# Nanobody design against a Neisseriaceae Ig-like domain-containing protein

Target sequence: MKKALFLALCGLFAAAAHAGCTESGQQCVHYKNGNVAGEGACSVKKCQTPTGSSLSWKQKNGPAVSVETDAKSGKTLVNKKPGGQVKNGNAASMGLTCYAADANKNEQFCATSY

Starting nanobody, numbered sequentially along the chain: QVQLVESGGGLVQAGGSLRLSCAASGFTVRNNRMHWYRQAPGKEREWVAAIEDDDGSTHYADSVKGRFTISRDNAKNTVYLQMNSLKPEDTAVYYCNVLVRNSRGDRTFYWGQGTQVTVSS

In silico complex, binder last:
């Protein structure tokens, strides 16, 4: 016997989607082959446009990082290559979300999940 | 052996202040980037503040910027977190943290046991 479907009424809050960017102070960690290659405070820029969204930051003494998601296809690029979010248990325990290119999951770029 | 011991937590009313301490041993705080993290019940651990090993510059999460100040006393090998204008949302266990090399030569994050901060409304 199936339970009745409850329609959850979300409060009607108009969250205005805007084309623009915000920056926030975060912690960023760069992993290579499961080891910390770099860590430090970072300024993460989050942008939303009609065509998609992006995160970008610069690792201290390391590479610039970009994570771009196309709104139409849902495809994600990590440093301009196909990729996405990856699991990293050590990073997750620190409240970090990690990204890697599909072709190189041994190199991971992690930032605070604010 | 690397050890971090936090202290100074307690119960405080909203708008109040606390100063946390992190006594370090097994490494020098001057030569290592030091961090404060916090974890509220049912939430992920969250980065709060850092002090750089090179120039001693400081960095803060947006949620605490302007209210919290990280500092260090190299002679006491101790890091501090001065927390002002406390809010109920600041209620958490506060941890200090450092990245140093373990016995295998790998850089590893080390944590203290934490100190509880409770901010009542």
């Amino acid at each position: 016997m199936k339970k009745a479907l409850f329609l959850a009424l979300c409060g009607l809050f108009a969250a205005a989607a805007h084309a623009g960017c915000t920056e926030s102070g975060q912690q960023c960690v760069h992993y290579k082959n499961g080891n910390v290659a770099g860590e430090g405070a970072c300024s993460v820029k989050k942008c939303q446009t009609p065509t998609g969204s992006s995160l970008s930051w610069k690792q201290k003494n390391g590479p610039a990082v970009s994570v771009e998601t196309d709104a139409k296809s849902g495809k994600t690029l990590v440093n301009k290559k196909p990729g996405g979010q990856v699991k990293n248990g050590n990073a997750a325990s620190m409240g970090l979300t990690c990204y890697a290119a599909d072709a190189n999951k041994n190199e991971q770029f992690c930032a605070t999940s604010y | 052996q690397v050890q971090l011991v936090e202290s100074g937590g307690g119960l405080v009313q909203a708008g109040g202040s606390l100063r946390l301490s992190c006594a370090a041993s097994g490494f020098t705080v001057r030569n290592n980037r030091m961090h404060w993290y916090r974890q509220a019940p049912g939430k992920e651990r969250e980065w709060v503040a850092a002090i750089e090993d090179d120039d001693g510059s400081t960095h803060y999460a947006d949620s605490v910027k302007g209210r919290f100040t990280i500092s260090r006393d190299n002679a006491k090998n101790t890091v501090y977190l001065q927390m002002n204008s406390l809010k109920p949302e600041d209620t958490a266990v506060y941890y200090c943290n450092v990245l140093v090399r373990n016995s295998r030569g790998d850089r590893t994050f080390y944590w203290g046991q934490g100190t509880q901060v409770t901010v009542s409304s």

Everything said here about structures and binding comes from computational prediction, not from measurement.

## The CDRs around target E39

L99I, in CDR3, is predicted to bind far worse than the starting design. Binder L99 lies against target V36 and E39, while the isoleucine variant has no reliable placement on the target. The two side chains are equally large and hydrophobic, so the likely problem is shape, as isoleucine branches closer to the backbone.

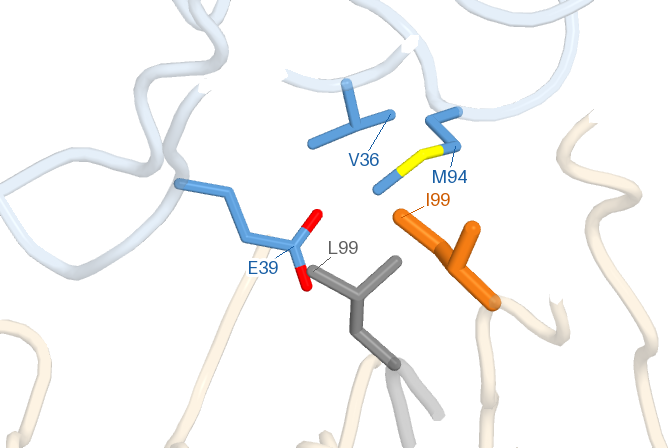
L99I beside target V36, E39 and M94, with the old side chain in gray, the new one in orange and the target's residues in blue. In every panel, a dashed line is a polar contact in that particular model; a bond that most other predictions lack is treated as absent in the text.

Computed binding also drops sharply with F109P, further along CDR3. The binder's phenylalanine covers target V29, V36, E39 and M94, and with proline the prediction settles on no convincing complex. Proline probably cannot fill the space left by the aromatic ring, and it also constrains the backbone.

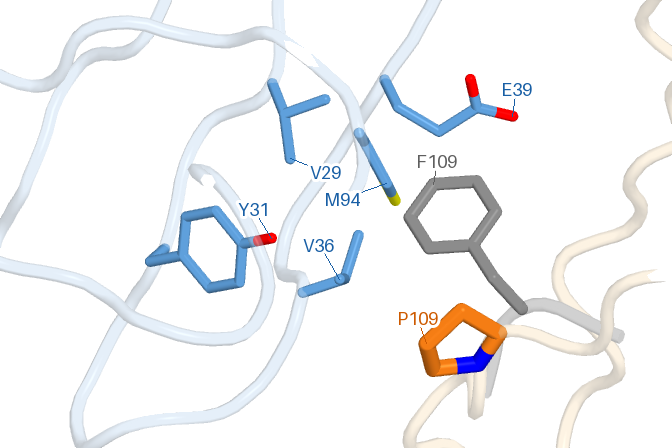
F109P with target V29, Y31, V36, E39 and M94.

R33Q, in CDR1, is predicted to weaken binding greatly. Binder R33 forms a salt bridge with target E39, hydrogen bonds to its backbone and rests against E39 and G40, though it also sits near the like charge of target K60. The glutamine variant does not dock with confidence, which suggests that the arginine's contacts outweigh any repulsion.

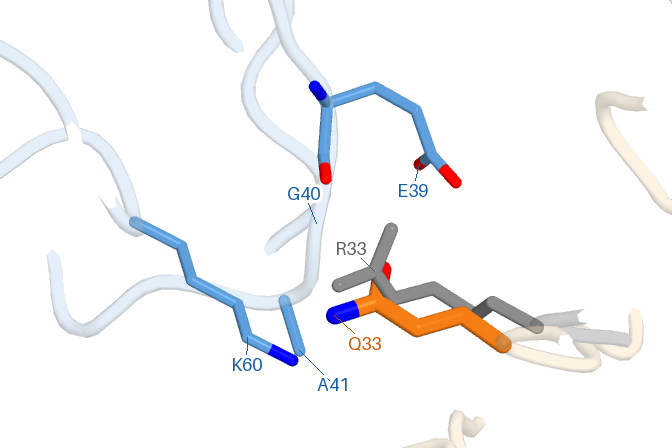
R33Q with target E39, G40, A41 and K60.

F109Y comes out ahead in the prediction and becomes the template, the best design so far and the one on which further mutations are made. The ring loses contact with target V29 but stays against V36, E39 and M94, and the tyrosine adds a hydrogen bond to E39. Binder R33 also gains a hydrogen bond to target Q27. Tyrosine seems suited to a spot where hydrophobic side chains border a carboxylate, since it offers both a flat ring and a hydroxyl.

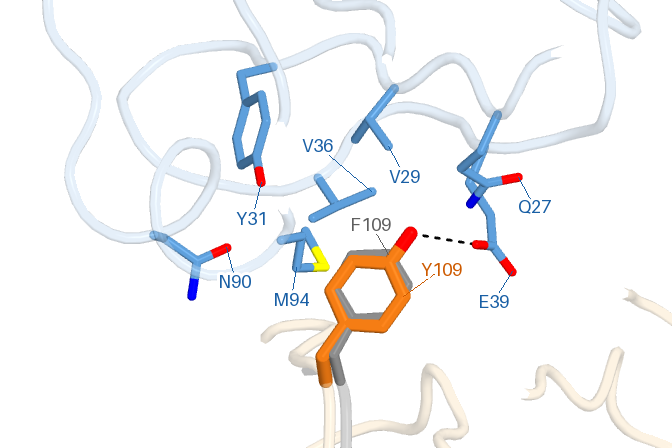
F109Y among target Q27, V29, V36, E39 and M94.

At the same position, Y109N is predicted to impair binding severely. No dependable pose replaces the one in which tyrosine meets target V36, E39 and M94. Asparagine can donate a hydrogen bond, but it is short and has no ring, so polarity alone appears insufficient here.

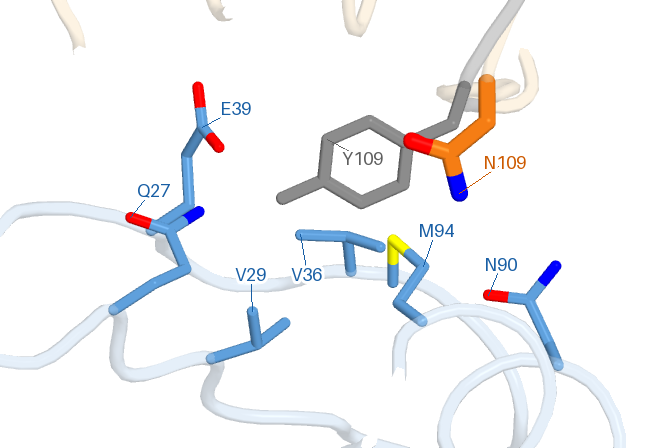
Y109N laid onto the template's pose, near target V36, E39 and M94.

The combination H35R/L99I/Y109W comes out behind the template in the prediction. In CDR1, binder R35 replaces the histidine's hydrogen bond to target E39 with a salt bridge and also bonds to Q27. Binder I99 keeps contact with target E39 but loses V36. Binder W109 leaves target V36 and E39, lying against V29 and M94 and hydrogen bonding to Y31.

Elsewhere, binder R107 picks up contacts with target V36 and E39, while binder R33 loses target Q27 and framework D62 loses target S24 and G25. The new salt bridges evidently do not make up for the rearrangement, though no single mutation can be blamed.

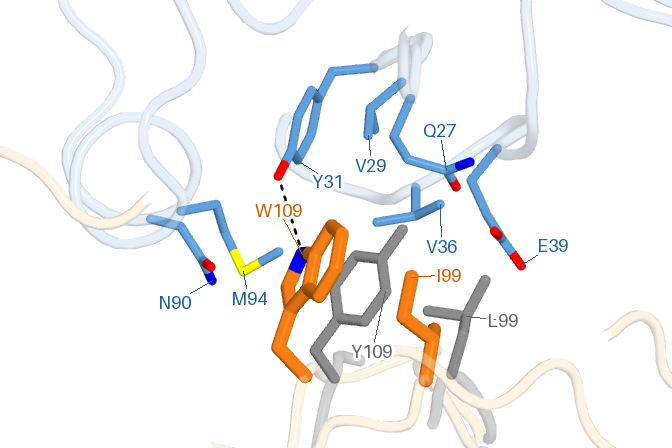
Y109W and L99I with target V29, Y31, V36, E39 and M94.

## CDR3 and the target strand from V36 to A41

With R107E, computed binding goes down steeply. In the template, this CDR3 arginine hydrogen bonds to the backbone of target V36 and A37, and the glutamate variant has no trustworthy pose. Glutamate cannot donate hydrogen bonds to backbone carbonyls, and its charge may be unwelcome on a strand that carries target E39.

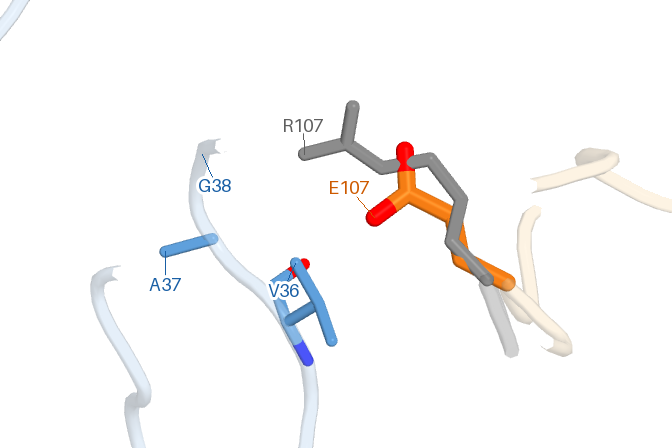
R107E laid onto the template's pose, beside target V36, A37 and G38.

H35L/H59V/Y109N is predicted to bind much worse. It removes the hydrogen bond from binder H35 to target E39, the CDR2 histidine that rests on target A41, and the tyrosine ring, leaving no well-defined complex. Y109N alone is already very damaging in the prediction, so this variant says little about either histidine.

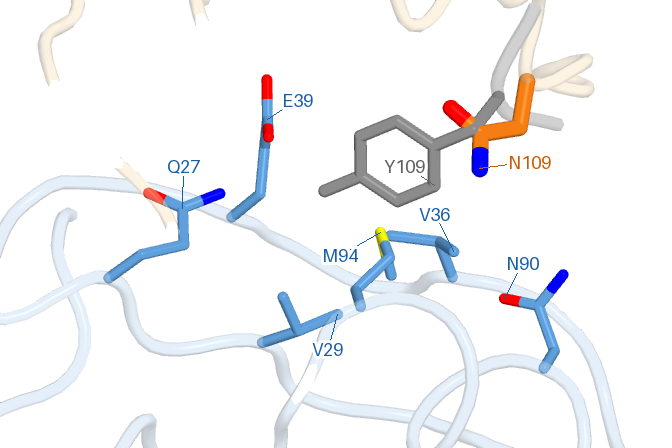
The Y109N mutation of this variant laid onto the template's pose, near target V36, E39 and M94.

R107K leaves predicted binding about the same, and the template keeps its arginine. The lysine makes no lasting contact with the target, so the arginine's bonds to the backbone of target V36 and A37 appear dispensable. Set beside R107E, this suggests that a long, positively charged side chain matters more than those particular bonds.

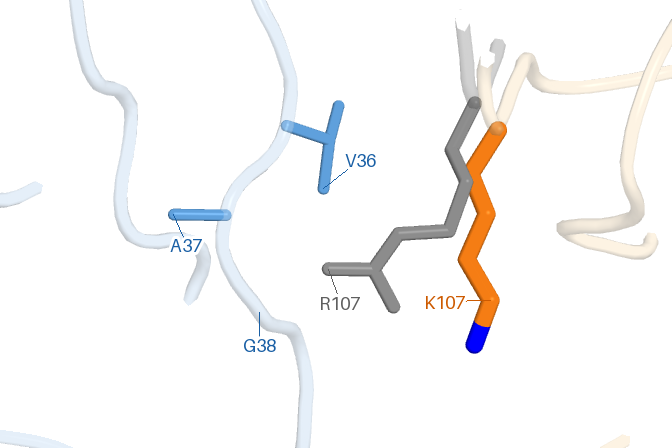
R107K beside target V36, A37 and G38.

L99R falls far behind in the prediction. The leucine's packing against target V36 and E39 gives way to an uncertain placement of the whole nanobody. A positive charge near E39 might look attractive, but this position seems to need a compact hydrophobic side chain, and arginine is long and costly to bury.

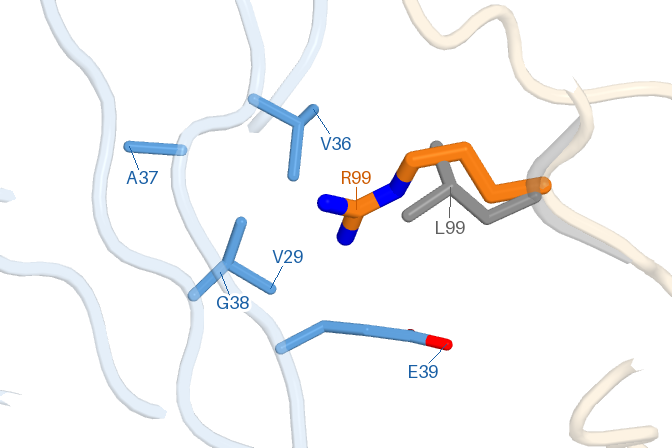
L99R laid onto the template's pose, near target V29, V36 and E39.

R107F is predicted to weaken binding by a wide margin. The nanobody adopts a different pose, with the phenylalanine against target S24, G25 and S43, away from the V36 and A37 backbone that the arginine reaches. These contacts belong to another arrangement and are not additions to the existing interface. The result again fits a preference for a flexible, positive side chain at binder position 107.

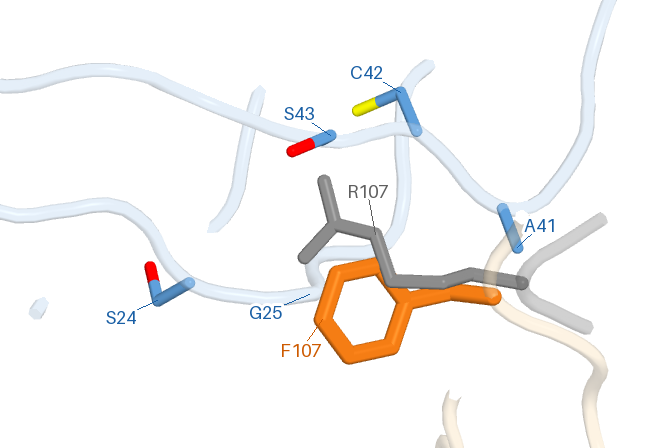
R107F with the old binder laid onto the new pose, near target S24, G25 and S43.

Computed binding goes up with V100L, which is carried forward in the template. Neither valine nor leucine at this CDR3 position makes steady contact with the target, and binder R107 even loses its bond to the backbone of target V36. The contacts do not explain the gain. One possibility is that leucine helps shape the loop next to binder L99.

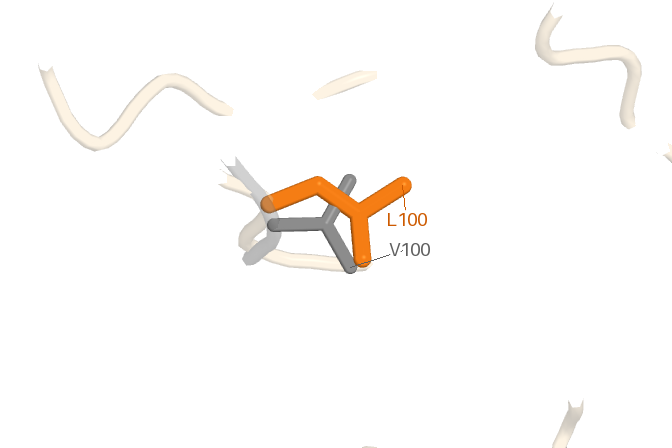
V100L, with no target residue close enough to be drawn.

## CDR1 and CDR3 along target N35 to G40

R33N/D106R/R107K makes no clear difference to predicted binding and is not kept. Binder N33 hydrogen bonds to target E39, replacing the arginine's salt bridge there and its contacts with Q27 and G40. In CDR3, R106 only grazes target N35, which the aspartate rested against. Binder K107 settles against target V36, while binder Y109 loses that contact.

Arginine at binder position 33 is therefore not indispensable in every setting. Asparagine may preserve enough of the link to target E39, or the other mutations may offset a loss.

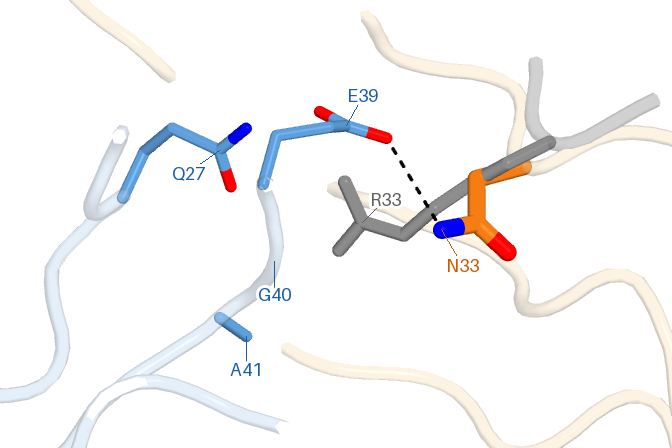
The R33N mutation of this variant with target Q27, E39, G40 and A41.

L99Y/D106I/Y109W is predicted to impair binding heavily. Binder Y99 contacts target V36 and bonds to its backbone but gives up E39, and binder I106 loses target N35. Binder W109 still covers target V36, E39 and M94, but its hydrogen bond goes to N90 instead of E39.

Binder R33 loses target Q27 and comes close to the positive K60. Framework W47 gains contact with target A41, but framework R45 loses its backbone bond to target G95. The bulkier rings may push the interface out of register, although their effects cannot be separated from that of D106I.

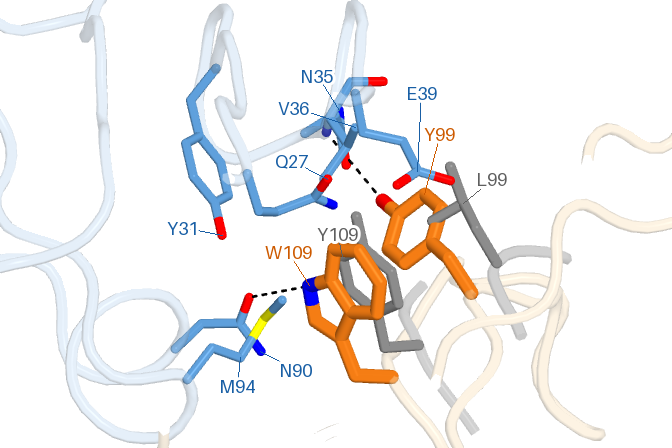
Y109W and L99Y with target N35, V36, E39, N90 and M94.

The single mutation L99F is predicted to bind far worse. Phenylalanine keeps the hydrophobic character of the leucine that meets target V36 and E39, yet the variant finds no reliable pose. Together with L99I and L99R, this points to a snug site that selects for leucine's shape.

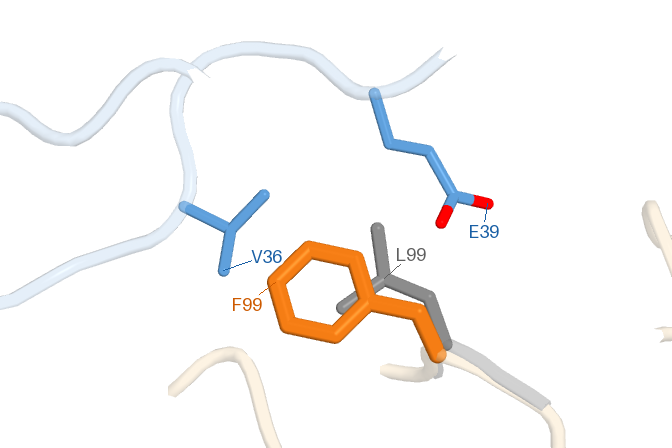
L99F laid onto the template's pose, beside target V36 and E39.

For R33W/H59K/R107I, computed binding goes down a long way. The template's binder R33 engages target Q27, E39 and G40, its H59 rests on target A41, and its R107 brushes target V36 through G38. With all of them replaced, the complex is poorly defined. Exchanging both arginines for hydrophobic residues is a plausible cause, but H59K may contribute too.

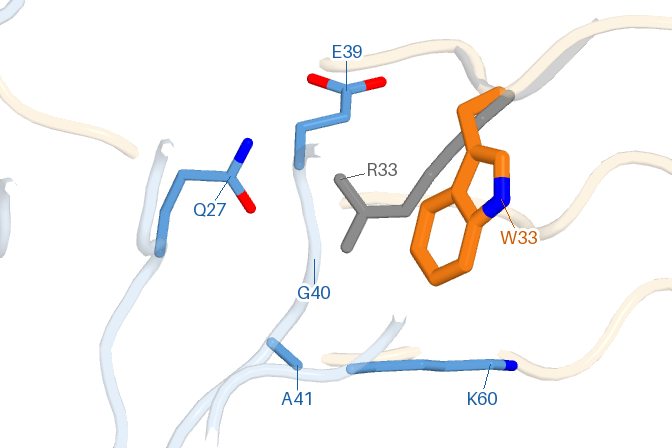
The R33W mutation of this variant laid onto the template's pose, near target Q27, E39, G40 and K60.

## The loops at the rim of the interface

D54G, in CDR2, comes out level in the prediction, so the template stands. The aspartate forms a salt bridge with target K60 in the starting design but only skims it in the template. Glycine makes no steady contact, and binder R107 moves against target V36. The pairing of binder D54 with target K60 seems to contribute little in this template.

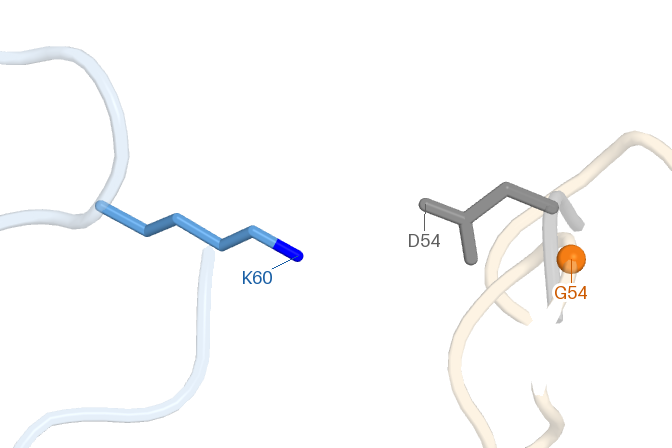
D54G near target K60.

Predicted binding is essentially unchanged by N31D, in CDR1, and the mutation is not retained. Neither side chain holds a contact with the target, which probably explains why the added charge is tolerated. Binder D62 loses its hydrogen bond to the backbone of target G25 without evident cost.

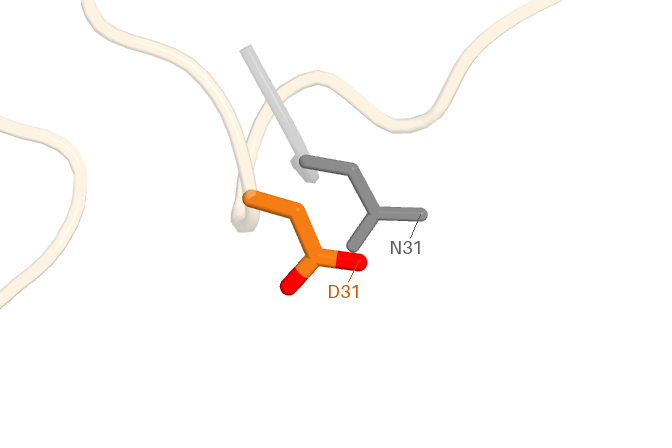
N31D, with no target residue close enough to be drawn.

D53P/D106R/R107K is predicted to strengthen binding and becomes the template. Binder R106 hydrogen bonds to target N35, where the aspartate only packed, and binder K107 turns the arginine's glancing contact into a hydrogen bond with the backbone of target A37. Position 53, in the binder's CDR2, has no steady target contact before or after.

Proline may stiffen CDR2, and removing the aspartates makes the binder more positive, which could suit the surface around target E39. The same CDR3 pair gives no predicted gain alongside R33N, however, so the credit belongs to the combination.

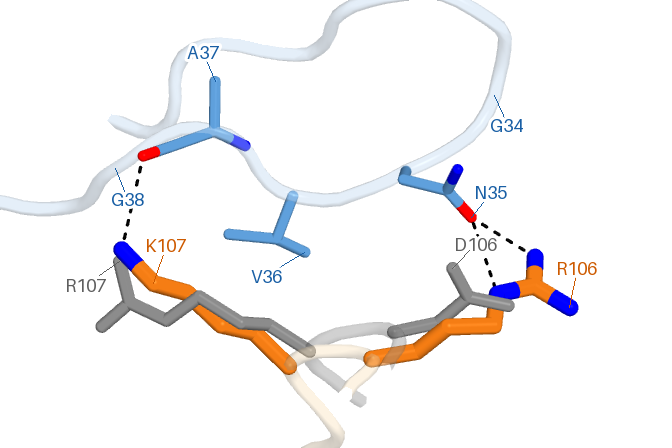
R107K and D106R along target G34, N35, V36, A37 and G38.

## The complex as a whole

The best design carries D53P/V100L/D106R/R107K/F109Y. It is predicted to bind far better than the starting nanobody, with moderate confidence in the modelled interface.

Its sequence is: QVQLVESGGGLVQAGGSLRLSCAASGFTVRNNRMHWYRQAPGKEREWVAAIEPDDGSTHYADSVKGRFTISRDNAKNTVYLQMNSLKPEDTAVYYCNVLLRNSRGRKTYYWGQGTQVTVSS

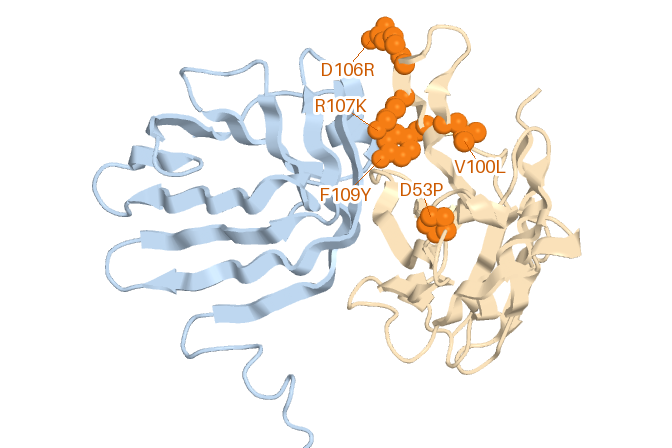
The whole final complex, with the target in pale blue, the binder in pale orange and the side chains that differ from the start as orange spheres.

## What the predictions favor against this target

The interface centers on target V36, E39 and M94. The predictions favor leucine at binder position 99, against V36 and E39, and tyrosine at 109, where the ring also reaches M94 and a hydrogen bond goes to E39. Binder H35 bonds to target E39 as well, though it is never changed alone. Arginine is the best-supported choice at binder position 33, where it ends up bonded to target Q27 and lying along E39 to A41.

The framework supplies much of the remaining surface. Binder Y37 and W111 flank target M94, binder W47 lies against target Q26 and Q27, and the backbone of binder R45 pairs with that of target S93 and G95. These positions are not varied, so the case for keeping them rests on their modelled contacts.

Along target N35 to A37, the predictions favor long, positive hydrogen-bond donors: arginine or lysine at binder position 107 and, as part of a combination, arginine at 106. Leucine at binder position 100 improves computed binding without steady target contact, and proline at 53 accompanies a predicted gain. Binder positions 31 and 54 each tolerate the mutation tried.

The predictions argue against isoleucine, arginine or aromatic rings at binder position 99, proline or asparagine at 109, glutamine at 33, and acidic or hydrophobic residues at 107. Tryptophan at 109 appears only in combinations predicted to bind worse, and in both it gives up the hydrogen bond to target E39.